# Minibinder contacts with a Rhodococcus gamma carbonic anhydrase family protein

The target, a gamma carbonic anhydrase family protein from Rhodococcus, had the sequence MAVYALGDRVPDIHPDAWVHPDAVVIGNVTLGAHASVWPTAVLRGDYGSITVGEYTNIQDGTIIHTTAIQSTIIGARCVVGHNAHIESATIGDGCLVGSGSLVLNGATLGAGSQVAAGALVPPRFELPERRMAMGVPAKVREGFELPEGSFEENAKMYAANADYYRTALRRID

The starting design, a 63-residue minibinder, was MERRLPRDEMLELARELVREMGAELGNPASARMLARLGRAFAEQQESATYSELEEVLLAFMFV

The two are predicted to dock like this:
């Protein structure tokens, strides 16, 4: 397991959270109950802090970093897709961060909102609740509002998968 | 350049695309999410082109 303290910055991982052995967690990182971090993801809390709410999953290859100016906050019941990059952003509850997307410094994602796969969310971009941002650079898609709870089933699925991995996963080399 | 589909045809095409794309996911929860979100998007539009429907549905697939 690659969970590291960096001086006096020590990860605070809820006992019901799960971190894959091949993930890397460094420093001032807080993981809520039933949060999960999947293989090759990196959460590096060496300047500011990183907070991940309950039932949020951080999928394979995702990189989360923070700056001395602003911490990274990810709410509860979020789905953070594969190979995303989140830097000093504030993400509300029940959001989806699409695979391969970039969420840059100071961006805010309102509760229940989505960043599309591959999108580049520029610094200080403000995505309202239950809206979708798409493209490079990302723009709000007009005329569409996401239903409430759009991503809840997937967040629960990842929490259930993490529970299975906790007992069923074994290294054979 | 692309024909804009009226609501009836758009809804029918959205159902077809959701079914085809969902079959490729192999993950029931993701397929259900795609179906729900695809329907919600289509129901909120008066019309759309094929490319617009495809673009939005693809955004739902990659999680």
């Amino acid at each position: 397991m690659a969970v590291y303290a960096l001086g006096d910055r020590v990860p605070d991982i809820h006992p019901d959270a799960w971190v894959h052995p091949d993930a890397v967690v460094i420093g001032n990182v807080t993981l809520g109950a039933h949060a999960s971090v999947w293989p090759t993801a990196v959460l590096r809390g060496d300047y500011g802090s990183i907070t991940v709410g309950e039932y949020t999953n951080i999928q394979d290859g995702t990189i989360i970093h923070t700056t001395a100016i602003q911490s990274t906050i990810i709410g509860a019941r979020c789905v953070v897709g594969h190979n995303a990059h989140i830097e000093s952003a504030t993400i509300g509850d029940g959001c989806l961060v699409g695979s391969g997307s970039l969420v840059l410094n100071g961006a805010t994602l309102g509760a229940g909102s989505q960043v599309a796969a591959g999108a580049l969310v520029p610094p200080r971009f403000e995505l309202p609740e239950r809206r979708m941002a798409m493209g490079v650079p990302a723009k709000v898609r007009e005329g569409f509002e996401l239903p409430e709870g759009s991503f809840e089933e997937n967040a629960k699925m990842y929490a259930a998968n993490a529970d299975y991995y906790r007992t069923a996963l074994r290294r054979i080399d | 350049m692309e024909r804009r589909l009226p609501r009836d045809e758009m809804l029918e095409l959205a159902r077809e695309l959701v079914r085809e794309m969902g079959a490729e996911l192999g993950n029931p929860a993701s397929a259900r999410m795609l179906a729900r979100l695809g329907r919600a998007f289509a129901e909120q539009q008066e019309s759309a082109t094929y490319s617009e429907l495809e673009e939005v549905l693809l955004a739902f697939m990659f999680v």

The site combined a target helix carrying S150, F151, E153, N154, M157 and Y158 with neighboring loops. These offered nonpolar surface at L96, A116, A117, M132 and F144, and hydrogen-bonding groups at S99, Q114 and R141. Binder helix 2 ran from the target helix toward F144, helix 3 lay against Q114 and M132, and the C-terminal tail reached L96 and S99.

Every structure and effect reported here came from computational prediction of the interface, and none was measured. Each trial was compared with the template, the best design up to that point, and mutations were retained only when a variant became the new template. Residues numbered above 63 belong to the target; the others are the binder's unless marked otherwise.

## Helix 2 and the C-terminal tail

In trial 1, P6D/F62R gave a predicted loss. Position 6 had no steady contact with either residue. In the tail, F62 had packed on target A117 and hydrogen-bonded to S99 through its backbone. Arginine kept part of that bonding but lost the packing, while L37 slipped off S150 and F151. The tail was the likelier cause, although the pair did not isolate it.

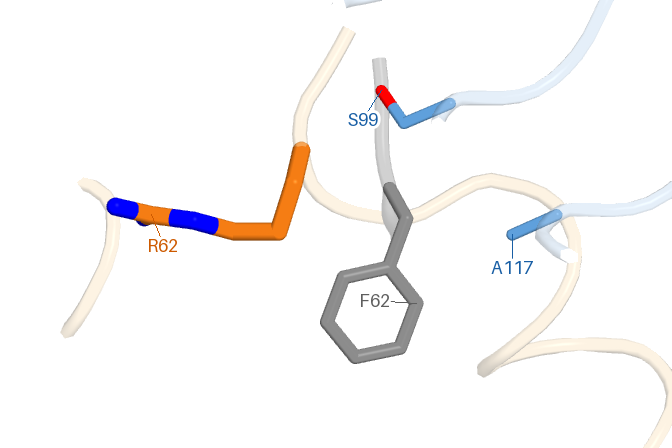
F62R beside target S99 and A117, with the old side chain gray, the new one orange and target residues blue. The close-ups each come from a single predicted structure, whose polar contacts are dashed; the text counts only contacts that most of the models share.

A29E/R36L, in trial 2, was strongly disfavored by the calculation, and the binder could not be placed reliably. Both positions lay in helix 2, where A29 had packed on target E153 and M157 and R36 had only brushed G149 and S150. A glutamate beside E153 could have been repelled, but the removal of R36 may also have mattered.

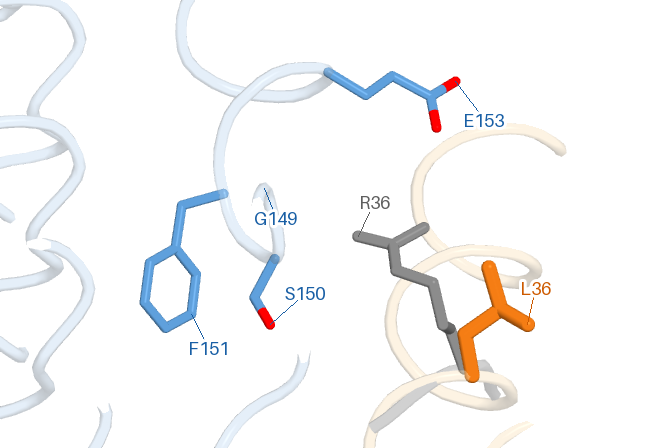
R36L laid onto the earlier pose, near target G149, S150, F151 and E153.

Trial 3 combined A29V/E43R/L58D/F62R and produced a large predicted loss, again without a dependable binding geometry. E43 in helix 2 and L58 in helix 3 had made no steady contacts, whereas A29 and F62 had both packed on the target. No single mutation could be held responsible.

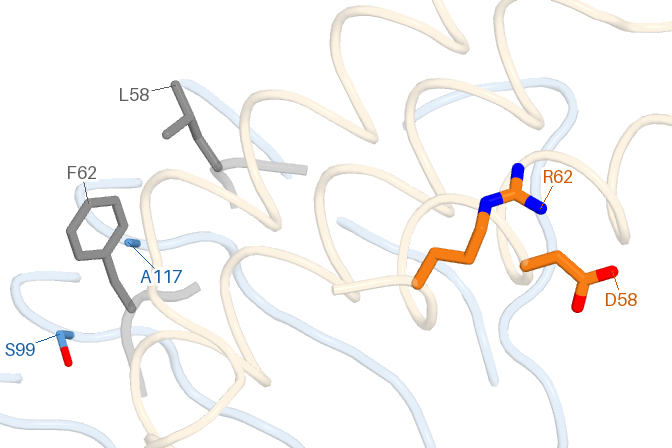
F62R and L58D laid onto the earlier pose, near target S99 and A117.

R36K made no appreciable difference to the prediction in trial 4. Like arginine, lysine merely grazed the target, here from P147 to S150. Either long, positive side chain appeared acceptable at this edge.

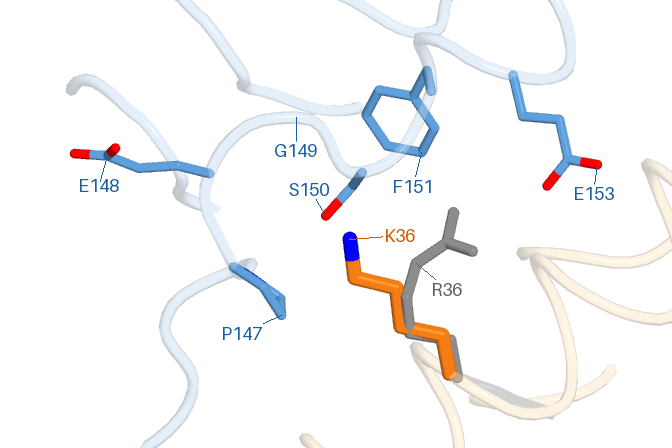
R36K alongside target residues P147 to F151 and E153.

## Helix 3 and the start of helix 2

The calculation disfavored R32Q/F41Y/A59S/F60K in trial 5. Glutamine gave up the salt bridge from position 32 to target E153, while Y41 stayed on F144 and hydrogen-bonded to R141. In helix 3, S59 and K60 added hydrogen bonds to Q114, but lysine lost the packing of F60 on M132 and F144. L37 also traded P147, S150 and F151 for F144. The new polar contacts apparently did not compensate, perhaps because a charge had entered a largely nonpolar patch.

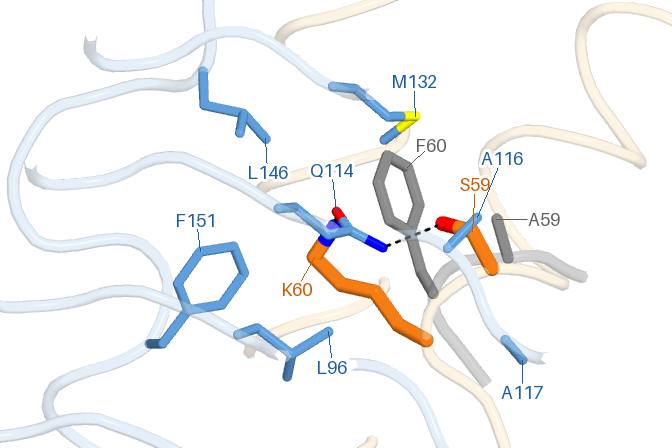
A59S and F60K among target residues including Q114, A116, A117 and M132.

Trial 6, A29V/R32N, brought a predicted gain and became the template. Valine kept the packing of alanine on target E153 and M157 and extended it to N154, and the backbone of V63 gained a hydrogen bond to target Q59. N32 made no steady contact, so the salt bridge to E153 was dispensable in this setting. Fuller packing at position 29 was a plausible explanation, though the two mutations were not separated.

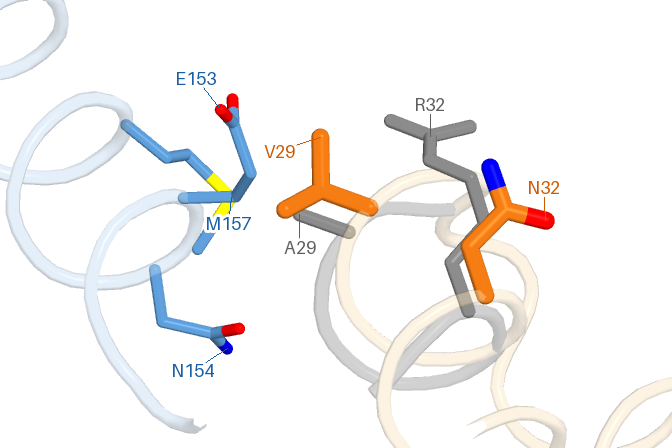
A29V and R32N facing target E153, N154 and M157.

A large predicted loss followed V56A/F60Y in trial 7. Shortening V56 left it scarcely in reach of target M132. Tyrosine retained the contacts of F60 with Q114 and M132 but exchanged F144 for L146. Thinner packing under helix 3, or the cost of burying a hydroxyl, could each have contributed.

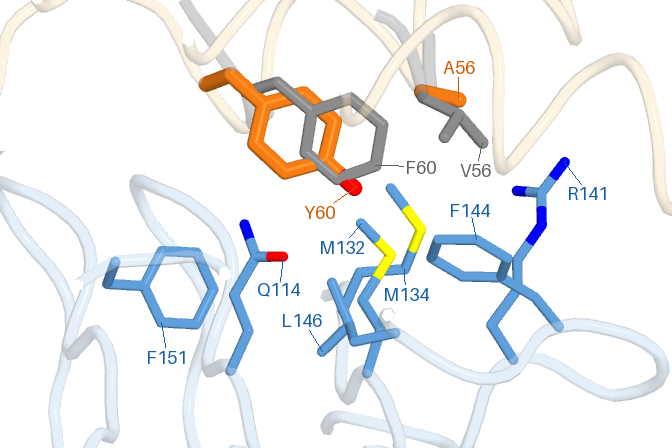
V56A and F60Y near target Q114, M132, F144 and L146.

With S30Q/F60V in trial 8, the prediction was essentially unchanged. Glutamine preserved the hydrogen bond of S30 to target N154. The smaller V60 left M132 and F144 but packed on L96 and Q114, while V56 reached F144 and the backbone of A59 bonded to A117. This rearrangement may have offset the missing ring.

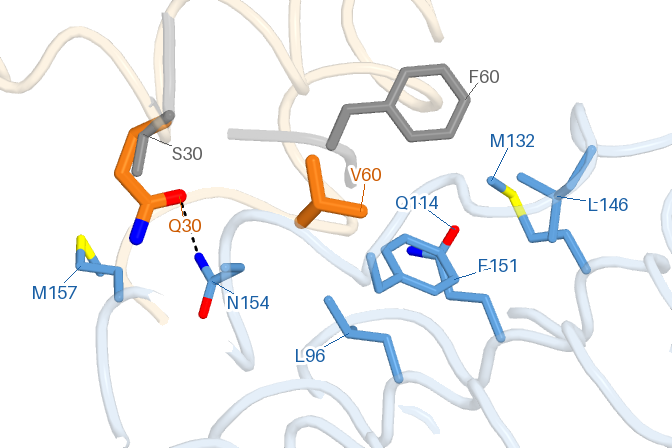
S30Q and F60V with target residues including N154, L96 and Q114.

L17M, in trial 9, was neutral in the calculation. Neither side chain at this helix 1 position contacted the target steadily, and the exchange preserved its hydrophobic character. The bond from V63 to target Q59 disappeared with no evident cost.

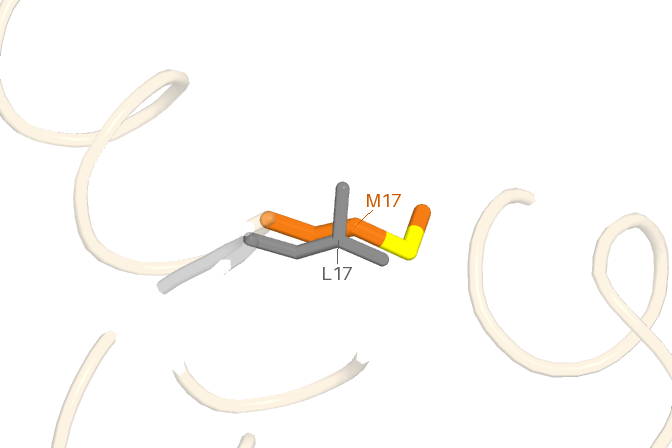
L17M, with no target residue close enough to be drawn.

Trial 10 introduced G22A/S30D/M33R/V56I, which the calculation favored, and this variant became the template. D30 kept the hydrogen bond to target N154, and R33 added another while packing on F151 as methionine had. The larger I56 covered M134 as well as M132. Elsewhere, R36 bonded to the backbone of G149, and V63 engaged V79 and S99. A22 made no steady contact but may have steadied helix 1, since alanine suits helices better than glycine. The credit could not be divided among the four.

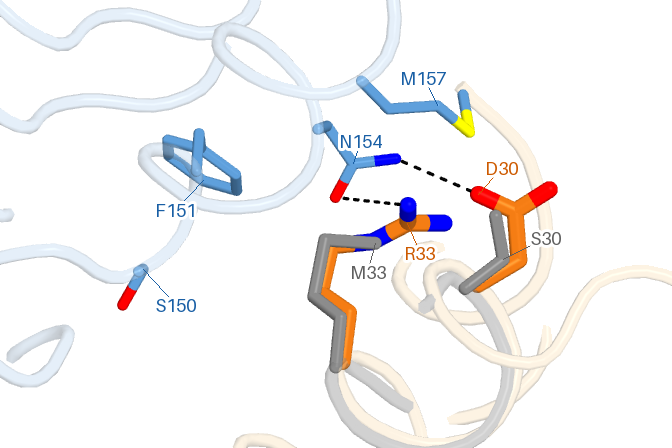
M33R and S30D against target S150, F151, N154 and M157.

## The aromatic positions, helix 1 and position 33

F41L/F60V caused a large predicted loss in trial 11, leaving the binder's position uncertain. F41 had packed on target R141 and F144, and F60 on M132 and F144. Because V60 had been tolerated in trial 8, suspicion fell on F41L or on removing both rings around F144 together, although the template had changed in between.

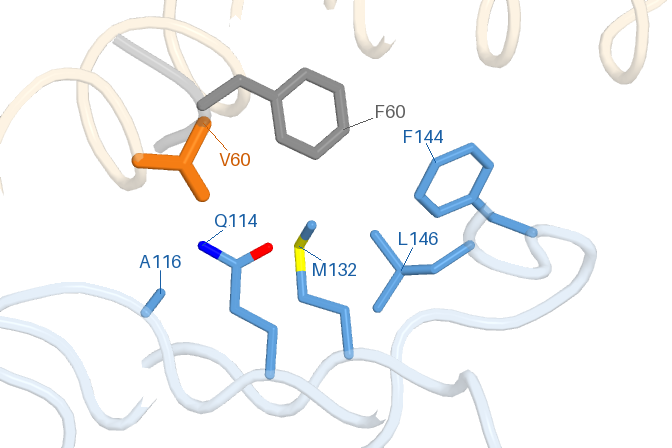
F60V near target Q114, A116, M132, F144 and L146.

In trial 12, E24G alone was strongly disfavored by the calculation, and no reliable complex emerged. E24 had no steady target contact, so the interface did not explain the result. Glycine may have destabilized the end of helix 1, just before the loop into helix 2.

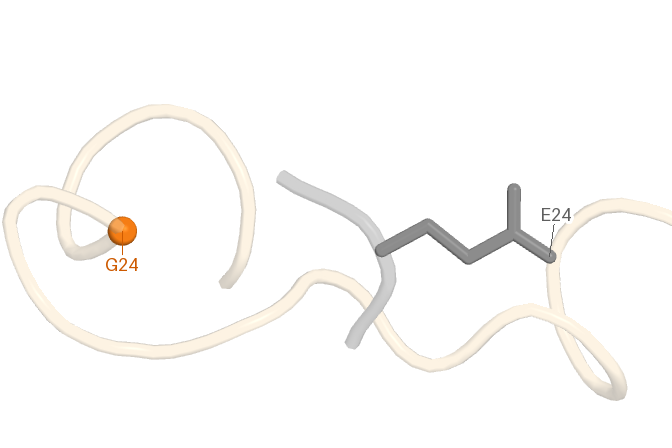
E24G laid onto the earlier pose, with no target residue close enough to be drawn.

The single mutation R33I yielded a predicted gain in trial 13 and was carried forward into the template. Arginine had packed on target F151 and hydrogen-bonded to N154; isoleucine simply packed on N154. R36 lost its bond to G149, but Q44 gained packing on E145, I56 on F144 and A59 on A116. A compact, branched side chain may have let both helices settle better, outweighing the lost hydrogen bonds.

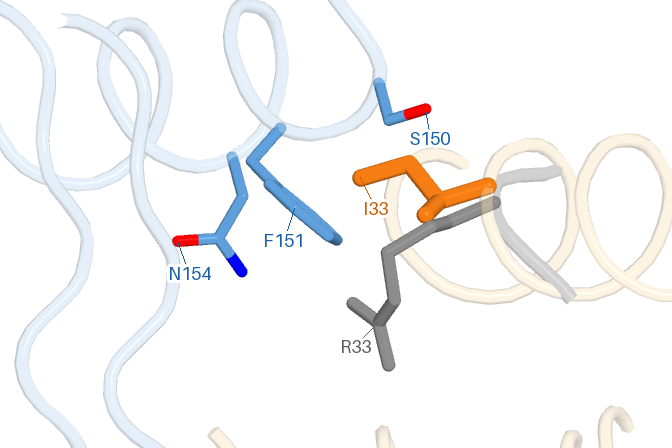
R33I beside target S150, F151 and N154.

## The tail and the flanks of helices 2 and 3

Trial 14 paired N32R/F62R, with a large predicted loss. R32 restored the salt bridge to target E153, and R62 kept the backbone bond to S99 while adding a hydrogen bond to Y158. V63, however, came away from both V79 and L96. The polar additions seemed a poor exchange for the tail's hydrophobic packing.

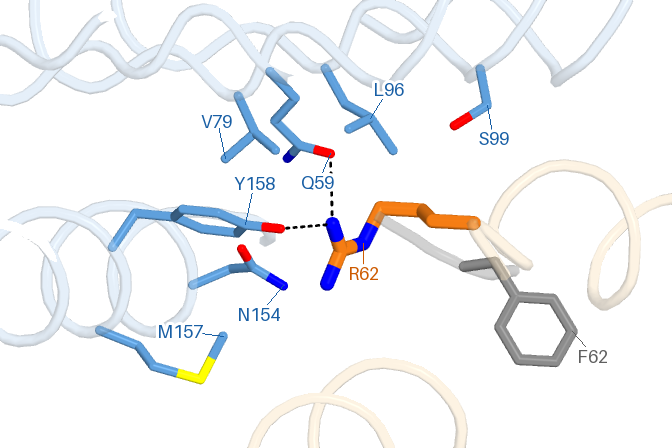
F62R among target residues including V79, L96, S99 and Y158.

Tested alone in trial 15, F62R was strongly disfavored by the calculation. Arginine hydrogen-bonded to target Q59, but the backbone bond to S99 was lost and V63 left V79. This mutation was thus sufficient for a loss on this template, and it may have contributed in trials 1, 3 and 14. Phenylalanine probably held the tail in a better arrangement than the flexible, charged arginine did.

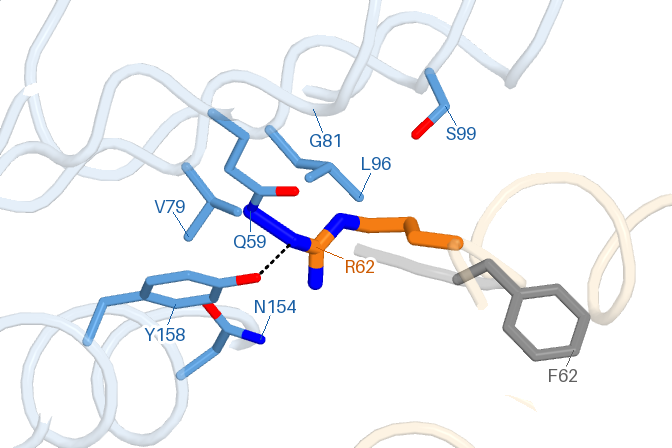
F62R near target Q59, V79, L96 and S99.

For Q44N/A59V in trial 16, the result was a large predicted loss with no trustworthy placement. Q44 had packed on target F144 and E145 and bonded to the E145 backbone, which the shorter asparagine might not reach. A59 had lain against A116 and M132, with backbone bonds to Q114 and A117, an approach that valine could obstruct. Either explanation remained possible.

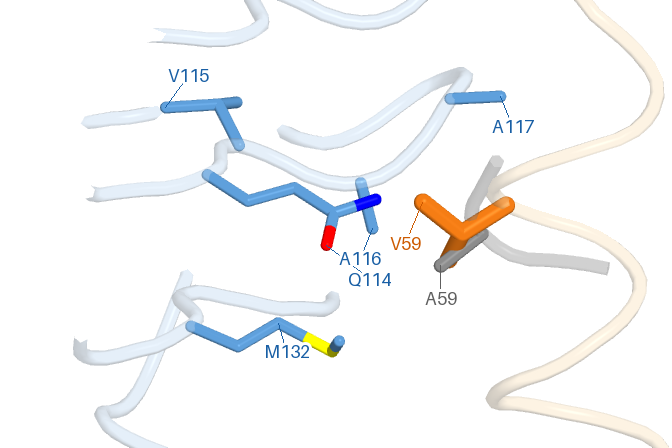
A59V beside target residues Q114 to A117 and M132.

The calculation strongly disfavored G26A/N27S/L37D/V63I in trial 17 and found no convincing pose. In the loop before helix 2, G26 had no steady contact and N27 only skimmed target M157. V63 had packed on V79 and L96, and L37 had sat loosely near F144, L146, P147 and F151. Aspartate in that nonpolar setting was a likely liability, though an altered loop or a crowded tail could not be excluded.

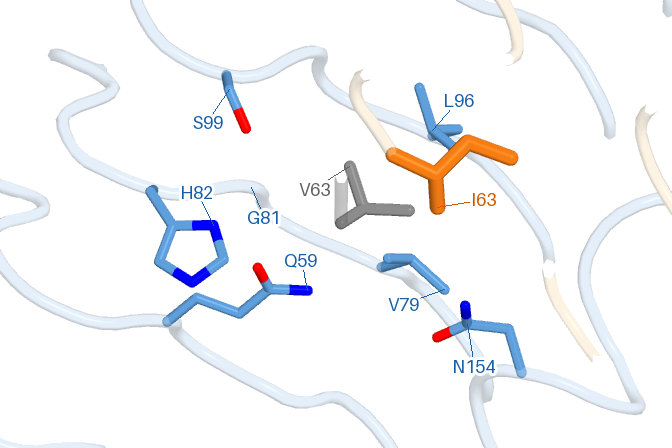
V63I among target residues including V79, H82, L96 and S99.

Trial 18, F41Y/Q45F/E55K/A59R, led to a large predicted loss and an unresolved binding mode. F41 had packed on target R141 and F144, Q45 had bonded to the backbone of G143, and E55 had only grazed M134. Phenylalanine could not supply a side-chain hydrogen bond, lysine brought positive charge toward R141, and arginine was probably too large for the close fit of A59. Their individual effects were unknown.

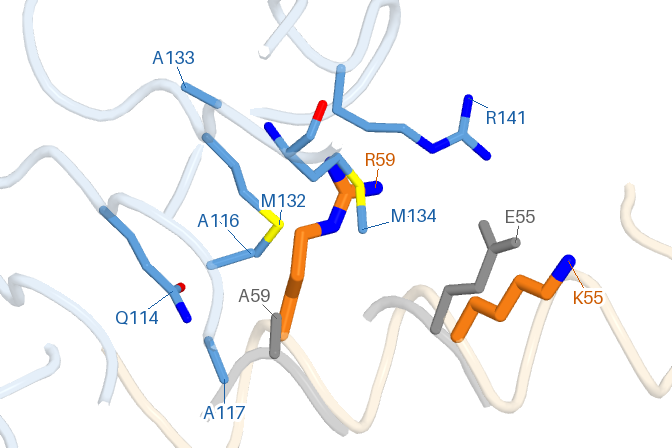
A59R and E55K laid onto the earlier pose, near target Q114, A116, M132, M134 and R141.

I33M/L58D gave a predicted loss in trial 19. Methionine packed on target F151 instead of N154, and aspartate lost the faint contact of L58 with A117. Although V29 and L37 gained packing, the contacts that Q44, I56 and A59 had acquired in trial 13 all vanished. This fitted a preference for isoleucine at position 33, but L58D may have shared the cost.

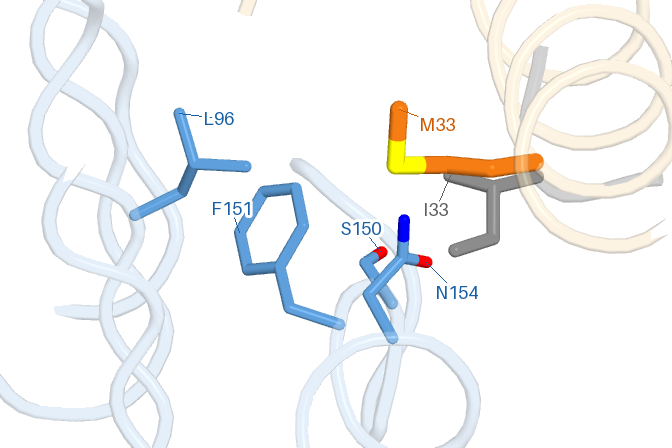
I33M near target L96, S150, F151 and N154.

## The resulting interface

The best design overall was the template from trial 13: MERRLPRDEMLELARELVREMAAELGNPVDANILARLGRAFAEQQESATYSELEEILLAFMFV

It differed from the start by G22A/A29V/S30D/R32N/M33I/V56I, a large predicted gain in total, and its interface was modelled with confidence.

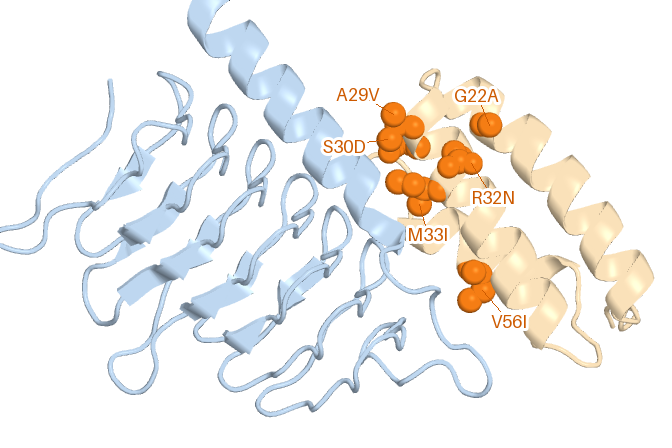
The final complex, with the target pale blue, the binder pale orange and side chains that differ from the start as orange spheres.

Against the target helix, the predictions favored compact, branched residues: V29 on E153 and M157, and I33 on N154, the only gain traced to a single mutation. Position 30 bonded to N154 as serine, glutamine or aspartate. Position 32 needed no salt bridge, and position 36 accepted arginine or lysine.

Around target F144, the favored design kept A40 on P147, the ring of F41 on R141 and F144, and Q44 and Q45 bonded to the target backbone. Helix 3 supplied hydrophobic bulk through I56, on M132, R141 and F144, and through F60, now on L96 and F151. The small A59 lay close enough for backbone bonds to Q114 and A117. In the tail, F62 bonded to S99 through its backbone while V63 covered V79 and L96.

The predictions argued most directly against arginine at 62 and glycine at 24. Less certainly, because they were tested only in combination, they argued against acidic residues at 29, 37 and 58, smaller side chains at 41, 44 and 56, bulk at 59, and polar groups at 60. Overall, they favored close nonpolar packing and preserved backbone hydrogen bonds over additional charged contacts.